# Side-chain swaps in a minibinder against a Sphingobacterium TfoX family protein

Target, a TfoX family protein from Sphingobacterium: MAYNNELVNRVRERLSLEDNMEVEEKKMFSGLSFLVNGKMCINISHDNLMCRYNAELEDEVSGKKGFLPMMMKGKQLKGYCYVEPSGFQKSDDFEYWIKTCLDYNPSAKASKKKM

Starting binder, 71 residues: HNNNGGLSKKERKKERRKRRLKKIGDKVWMQIIDAYDDIVETKDPKKKKRLEKRLAALEKIAKRLEAMIAQ

This is the structural model for those sequences.
């Protein structure tokens, strides 16, 4: 079991402030996942966040402190990233990532199909 | 002759195996994410049930990979 429980608690507390969302937590082999309205939204892997974001925002998101691209077979899987602790130590930075994930969540998969 | 290099080679082989298992895990993880998305968006109950069975199988594989990586 390899995930930071303090980071999980921090995300759980922040998501609890949102109205009209159904949040489910699932333990996975690499960490803990927060599902929002049935879709994977934010995950904790070790000390990192794993975030889903609108791929159209790639230029903005990839420039953020702590951003790590998710690689599959040597190619970046746009719309998915890890964020190292340096990218969310400050409240404003943490909020950025939470909002970025929440903003994408309703359209997950659907906007990917348009491209 | 020196089979002692085999002990260092065995350790390197174990690390390469762990890396391969983690890469497979990432792929399984992405399939799980896609399955959750598809289940939410599917209106056909037969298709939804099929997707739920697939998700359960993927989660079982993920749990097995975690155990193998921990060895």
């Amino acid at each position: 079991m390899a995930y930071n429980n303090e980071l999980v608690n921090r995300v759980r507390e922040r998501l609890s402030l949102e109205d009209n969302m159904e949040v489910e937590e699932k333990k996975m082999f690499s960490g803990l996942s927060f599902l929002v309205n049935g879709k994977m939204c934010i995950n904790i892997s070790h000390d990192n966040l794993m975030c889903r974001y609108n791929a159209e925002l790639e230029d903005e998101v990839s420039g953020k402190k702590g951003f790590l691209p998710m690689m599959m077979k040597g190619k970046q899987l746009k719309g998915y990233c890890y964020v190292e602790p340096s990218g969310f130590q400050k409240s404003d930075d943490f909020e950025y990532w939470i909002k970025t994930c929440l903003d994408y969540n309703p359209s997950a998969k659907a906007s990917k199909k348009k491209m | 002759h020196n089979n002692n290099g085999g002990l260092s080679k065995k350790e390197r082989k174990k690390e390469r195996r762990k890396r391969r298992l983690k890469k497979i895990g990432d792929k399984v993880w992405m399939q799980i994410i896609d399955a959750y998305d598809d289940i939410v968006e599917t209106k056909d109950p037969k298709k939804k049930k099929r997707l739920e069975k697939r998700l359960a199988a993927l989660e079982k594989i993920a749990k097995r990979l975690e155990a193998m990586i921990a060895q």

The site combined strand residues of the target (K26, M28, L35, M40, R52, Y80) with loop residues (F29, M72, L77, K109). The binder's first helix supplied most contacts, and its second reached target K26 and F29. All structures and outcomes here are a model's predictions, plausible but untested by experiment. Each round modified the template, meaning the best design up to that point.

## Round 1: D34G

With D34G, the complex was predicted to be more stable. Binder D34, in the first helix, had no lasting contact, while glycine grazed target A110. Binder D37 and E66 gained hydrogen bonds to the backbone of target A110 and S30, respectively. Removing the side chain may have let the A110 loop settle closer. This design became the template.

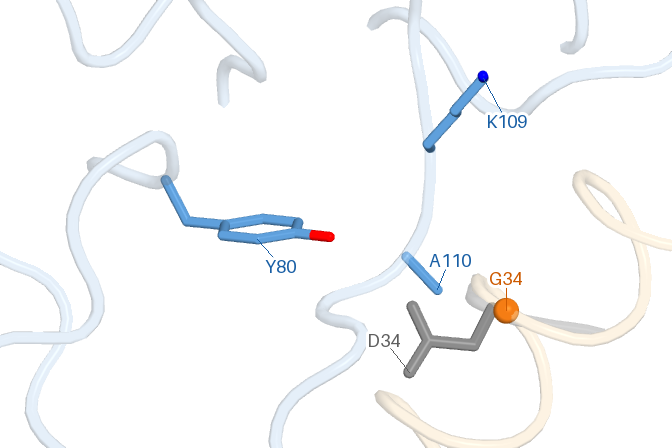
D34G beside target Y80, K109 and A110, with the old side chain gray, the new one orange and target residues blue. Each close-up shows one of several predicted models, with close polar atoms joined by dashes; the text goes by what most predictions agree on, which may be fewer bonds.

## Round 2: Y36F

Y36F was evaluated, and predicted binding was far weaker than the template's. Binder Y36 had lain against target K26, L35 and M40 and hydrogen-bonded to K26. Phenylalanine lacks the hydroxyl, and the variant could not be placed reliably, suggesting that a ring alone was insufficient. The swap was dropped.

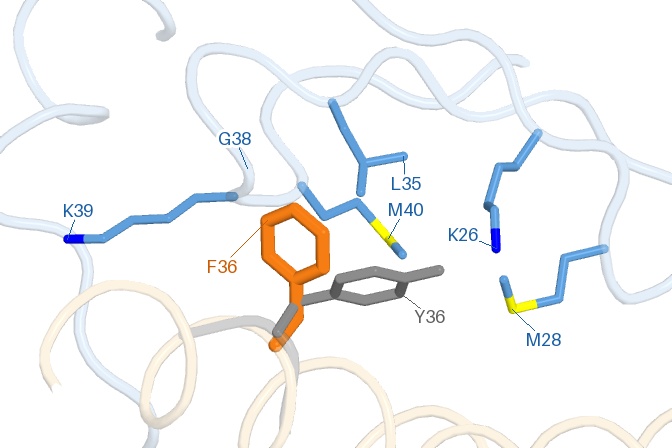
Y36F laid onto the template's pose, near target K26, L35 and M40.

## Round 3: W29I and E66W

Against the template, W29I with E66W was predicted to make a far poorer binder. Binder W29 had covered target M28, F29, M40 and N43, while E66 touched target F29 and hydrogen-bonded to S30. No dependable binding mode emerged. Losing either the broad ring or the carboxylate could have been responsible, and neither swap was kept.

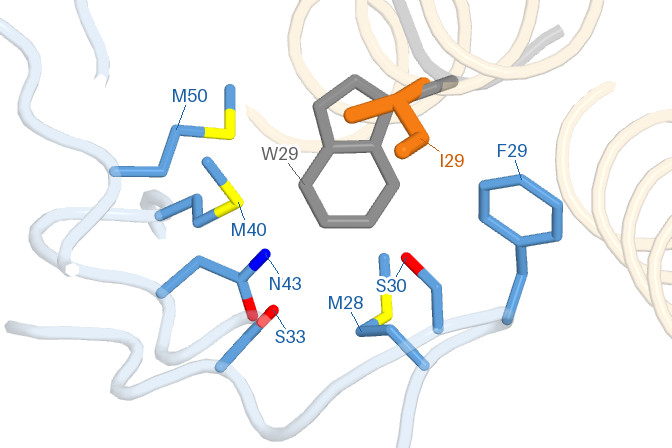
W29I near target M28, F29, M40 and N43.

## Round 4: M30L and E41K

M30L with E41K appeared severely detrimental to predicted binding. Binder M30 had nestled among target M72, L77 and Y80, and E41 had formed a salt bridge with target K39. The variant's position was uncertain. Charge reversal beside K39 was a plausible cause, though branched leucine might also have fitted badly. Both were discarded.

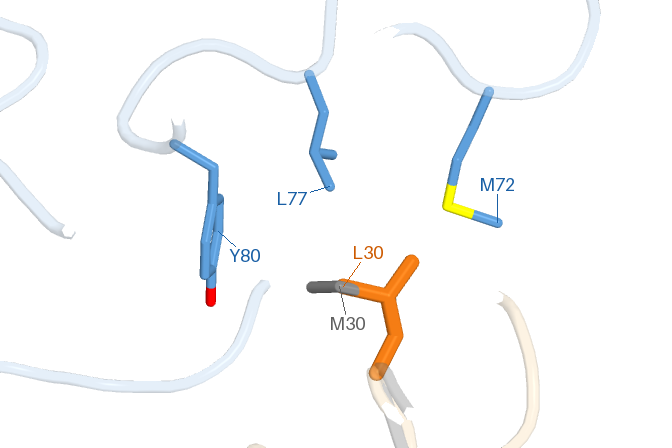
M30L laid onto the template's pose, near target M72, L77 and Y80.

## Round 5: K27R and I33L

The binder was modified through K27R and I33L, and its predicted affinity fell sharply. Binder K27 had sat near the like-charged target K73, whereas arginine brushed M71 and Y82. Binder I33 had touched target M40, R52 and Y80, but leucine retained only M40.

The binder shifted, gaining contacts around target M28 and F29 while W29 lost target M40 and N43, and M30 lost target M72. That displacement probably mattered, but could not be assigned to one swap. The template stayed.

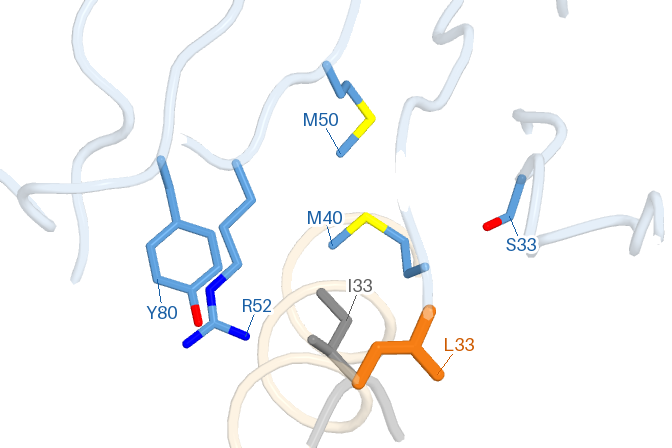
I33L near target M40, R52 and Y80.

## Round 6: W29K and E41M

Carrying W29K and E41M, the binder fell far short of the template in predicted binding and had no convincing placement. Lysine put a charge where binder W29 had met a largely nonpolar patch, and methionine could not replace E41's salt bridge to target K39. Either might explain the loss, and both were dropped.

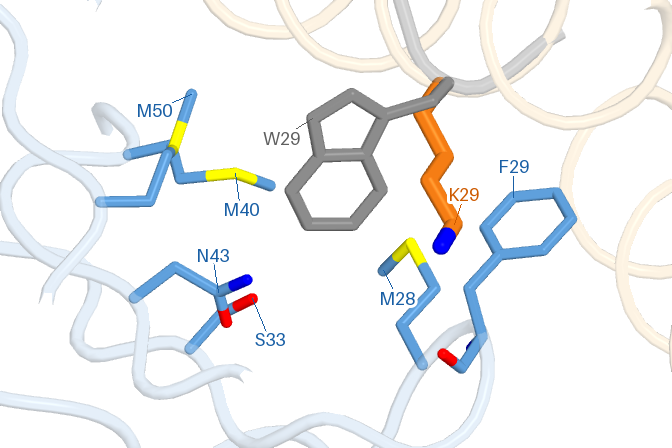
W29K laid onto the template's pose, near target M28, F29, M40 and N43.

## Round 7: E59D and E66W

With E59D and E66W in the second helix, the complex was predicted to be much less stable. The shorter D59 touched target M28 instead of forming a salt bridge with K26. Binder W66 rested against target F29, S30 and H46 but lost the hydrogen bonds to S30.

Binder Y36 and D37 also lost their hydrogen bonds. New contacts with target Y82, M50 and F29 apparently did not compensate, so the template stayed.

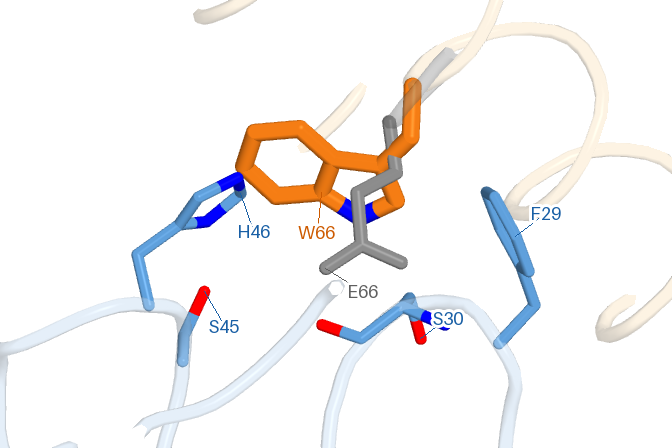
E66W near target F29, S30 and H46, with the old binder laid onto the new pose.

## Round 8: D26M and W29F

D26M and W29F were evaluated together, and predicted binding was stronger. Binder D26 had only skimmed target M72, whereas methionine leaned on target F29. At binder position 29, the smaller ring kept target M28 and exchanged F29, M40 and N43 for S30 and M50. Binder Y36 moved from target M40 to M28, and L65 lost its hold on target F29.

A nonpolar side chain beside target F29 and a compact ring beside the methionines could each have helped. The pair entered the template.

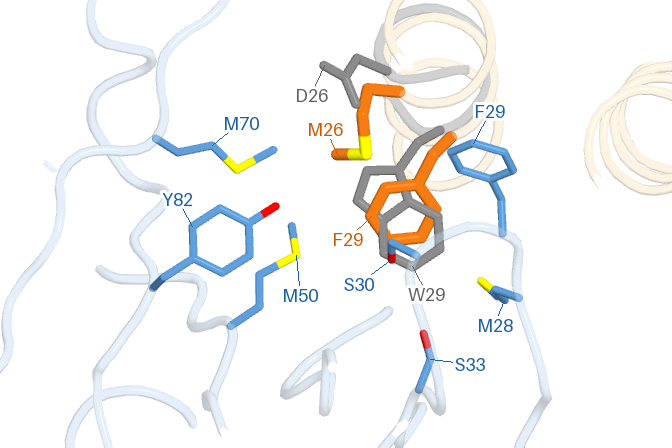
W29F and D26M near target M28, F29, S30 and M50.

## Round 9: G25E and Y36R

G25E with Y36R was predicted to leave binding about unchanged. Binder E25 leaned on target F29, which glycine had only grazed. Binder R36 still lay along target K26 and L35, but lost the hydrogen bond and brought a like charge near K26.

Binder F29 and I32 gained contact with target F29, and M26 with target M70, while other contacts with target M28, M72 and Y80 lapsed. Gains may have offset losses. Neither swap was adopted.

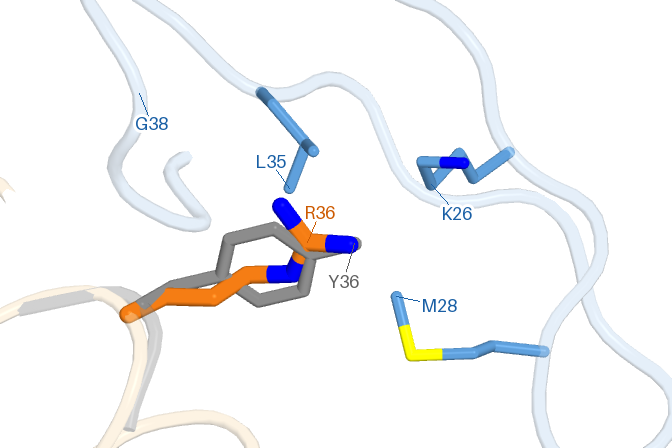
Y36R near target K26, M28 and L35.

## Round 10: L21F

L21F appeared inconsequential for predicted binding. Both side chains at this first-helix position only brushed target F29, so the ring probably lay too far out to help. It was not retained.

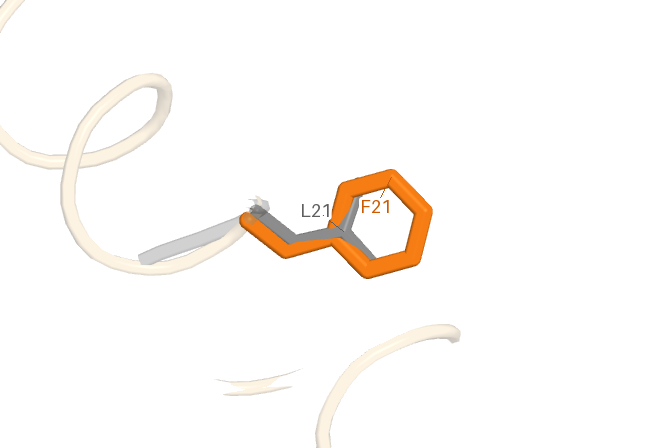
L21F, with no target residue close enough to be drawn.

## Round 11: Y36E

Y36E was introduced, and predicted affinity dropped steeply, with no reliable pose. Glutamate might in principle pair with target K26, but it probably could not match tyrosine's reach or its cover of target M28 and L35. Tyrosine stayed.

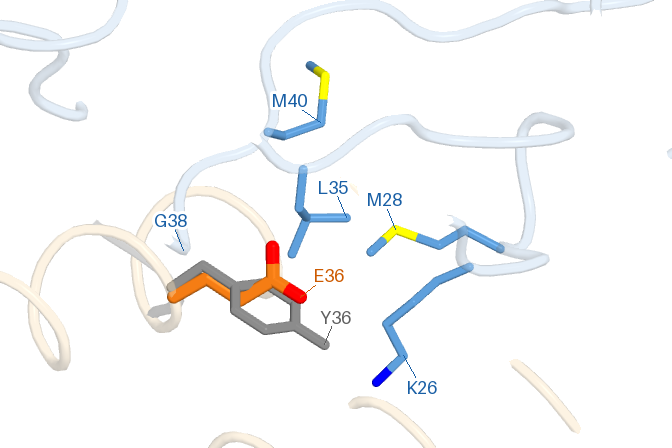
Y36E laid onto the template's pose, near target K26, M28 and L35.

## Round 12: D37E and V40I

The binder carrying D37E and V40I greatly underperformed the template in predicted binding. Binder D37 had formed a salt bridge with target R52, touched K109 and hydrogen-bonded to the A110 backbone. Binder V40 had sat against target G38 and K39. Each swap added one carbon, and the placement became uncertain, hinting that at least one position was tightly fitted. Both were dropped.

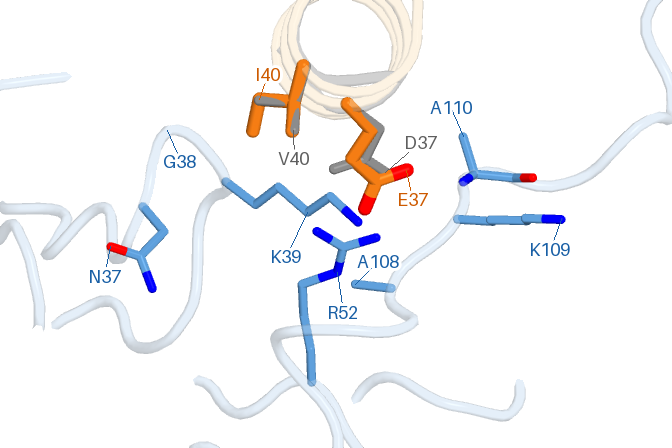
D37E and V40I laid onto the template's pose, near target G38, K39, R52 and A110.

## Round 13: G25F

With G25F, the complex was predicted to be about as stable as before. The new ring met target F29, as did binder F29 and I32. However, those two left target M28, and binder M30 left target M72. Contact seemed to be redistributed without net benefit, so glycine stayed.

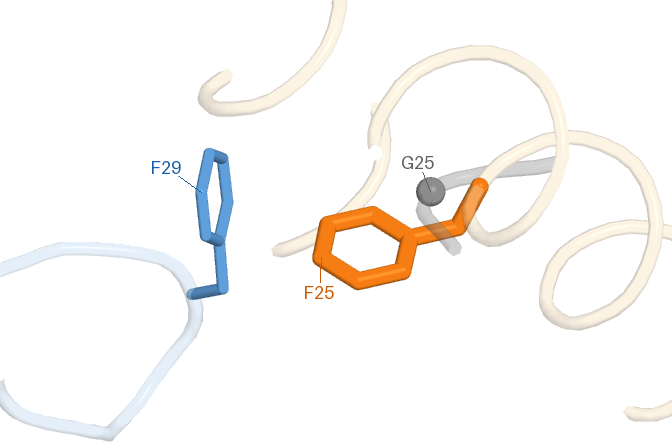
G25F beside target F29.

## Round 14: D37N

D37N was evaluated, and the binder was predicted to bind far more weakly, without a trustworthy pose. Asparagine is close to aspartate in size but neutral, which pointed to the salt bridge with target R52 as an important anchor. Aspartate was kept.

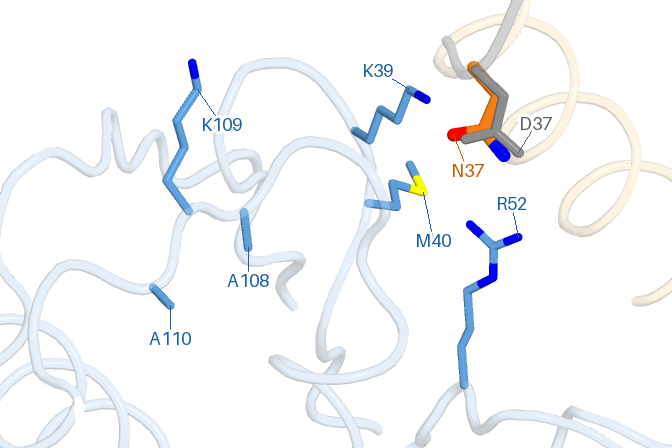
D37N near target R52, K109 and A110.

## Round 15: G25L and Y36L

G25L with Y36L was predicted to make a far poorer binder, and its placement was unresolved. Binder position 25 had accepted a larger side chain, so suspicion fell on L36, which is short and has no polar tip to offer target K26. The swaps were not separated, and neither was kept.

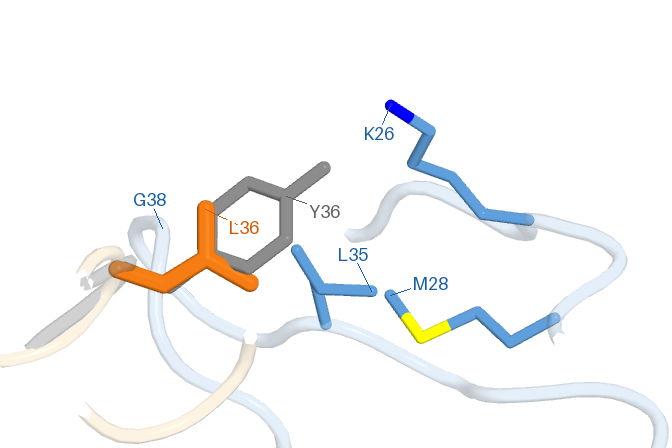
Y36L laid onto the template's pose, near target K26, M28 and L35.

## Round 16: M30F

M30F appeared beneficial to predicted binding. Phenylalanine kept methionine's contacts with target M72, L77 and Y80 and added M70, while binder Y36 settled against target K26. The broad ring probably filled this hydrophobic patch more completely. It joined the template.

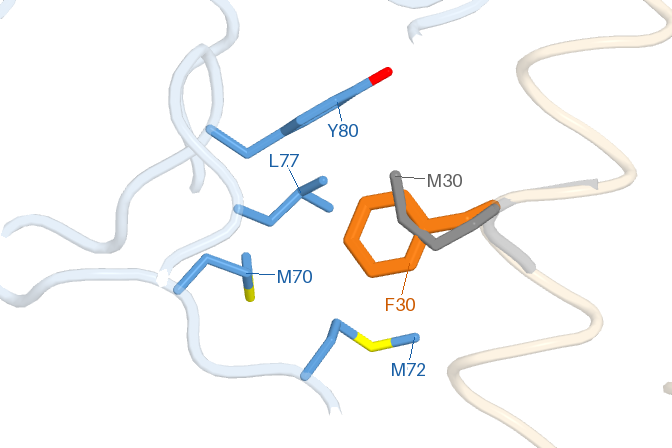
M30F among target M70, M72, L77 and Y80.

## Round 17: I33V and I69T

The binder received I33V and I69T, and its predicted affinity fell. Binder V33 still touched target M40. In the second helix, T69 only grazed target F29, where isoleucine had made firm contact, although binder L65 moved onto that ring. Reduced hydrophobic bulk at either position could explain the decline. Both isoleucines stayed.

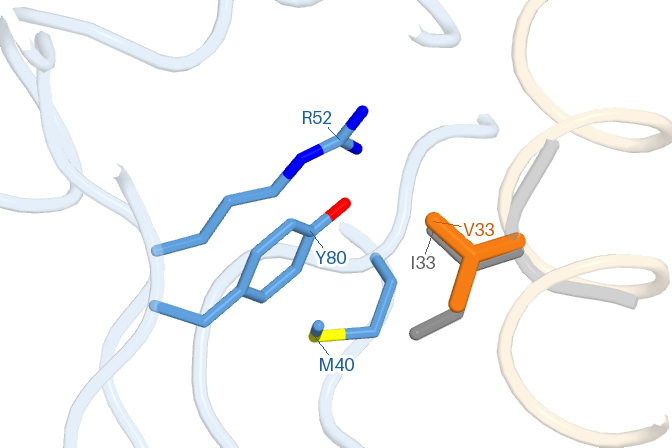
I33V near target M40, R52 and Y80.

## Round 18: K27A and L65I

Carrying K27A and L65I, the binder roughly matched the template in predicted binding. Alanine removed the like charge near target K73 but gave up most contact with M72. Binder I65 pressed against target F29, which leucine had only brushed. These effects may have cancelled or simply been small, and neither swap was adopted.

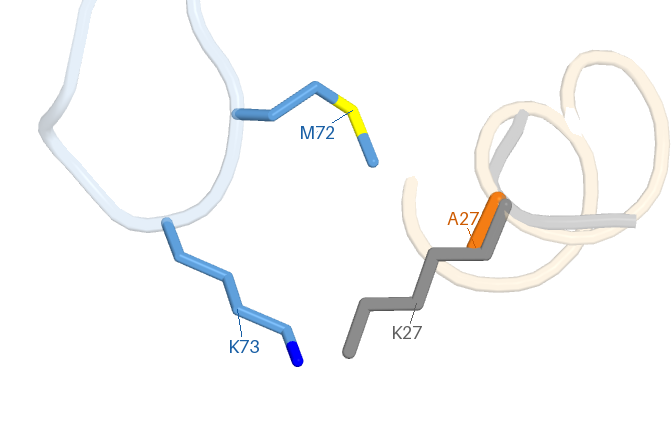
K27A near target M72 and K73.

## The final design

The best design came from round 16 and carried D26M, W29F, M30F and D34G. It was predicted to bind far better than the starting binder, with a confidently modelled interface.

Final binder: HNNNGGLSKKERKKERRKRRLKKIGMKVFFQIIGAYDDIVETKDPKKKKRLEKRLAALEKIAKRLEAMIAQ

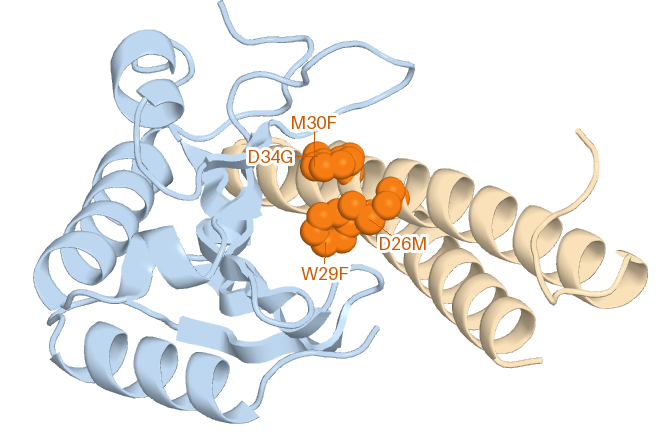
The whole final complex, with the target pale blue, the binder pale orange and side chains that differ from the start as orange spheres.

## What this target wants from a binder

The predictions favored a hydrophobic core on the binder's first helix: phenylalanine at 30 against target M70, M72, L77 and Y80, phenylalanine at 29 against M28 and M50, methionine at 26 against F29, and isoleucine at 33 against M40. Positions 26 and 29 were supported only as a pair. Glycine was preferred to aspartate at 34.

Around that core, they favored binder D37 paired with target R52, and Y36 reaching target K26. Phenylalanine or glutamate at 36 fared badly, while arginine, also long and polar-tipped, was tolerated alongside G25E. Evidence from paired swaps supported keeping binder V40, the salt bridges from E41 to target K39 and from E59 to target K26, and E66 and I69 beside target F29.

Extra bulk at binder positions 21 and 25 brought no predicted gain. The changes to avoid were neutralizing D37, shortening Y36 and, less certainly, removing the ring at 29 or altering the charge or length of the other acidic contacts.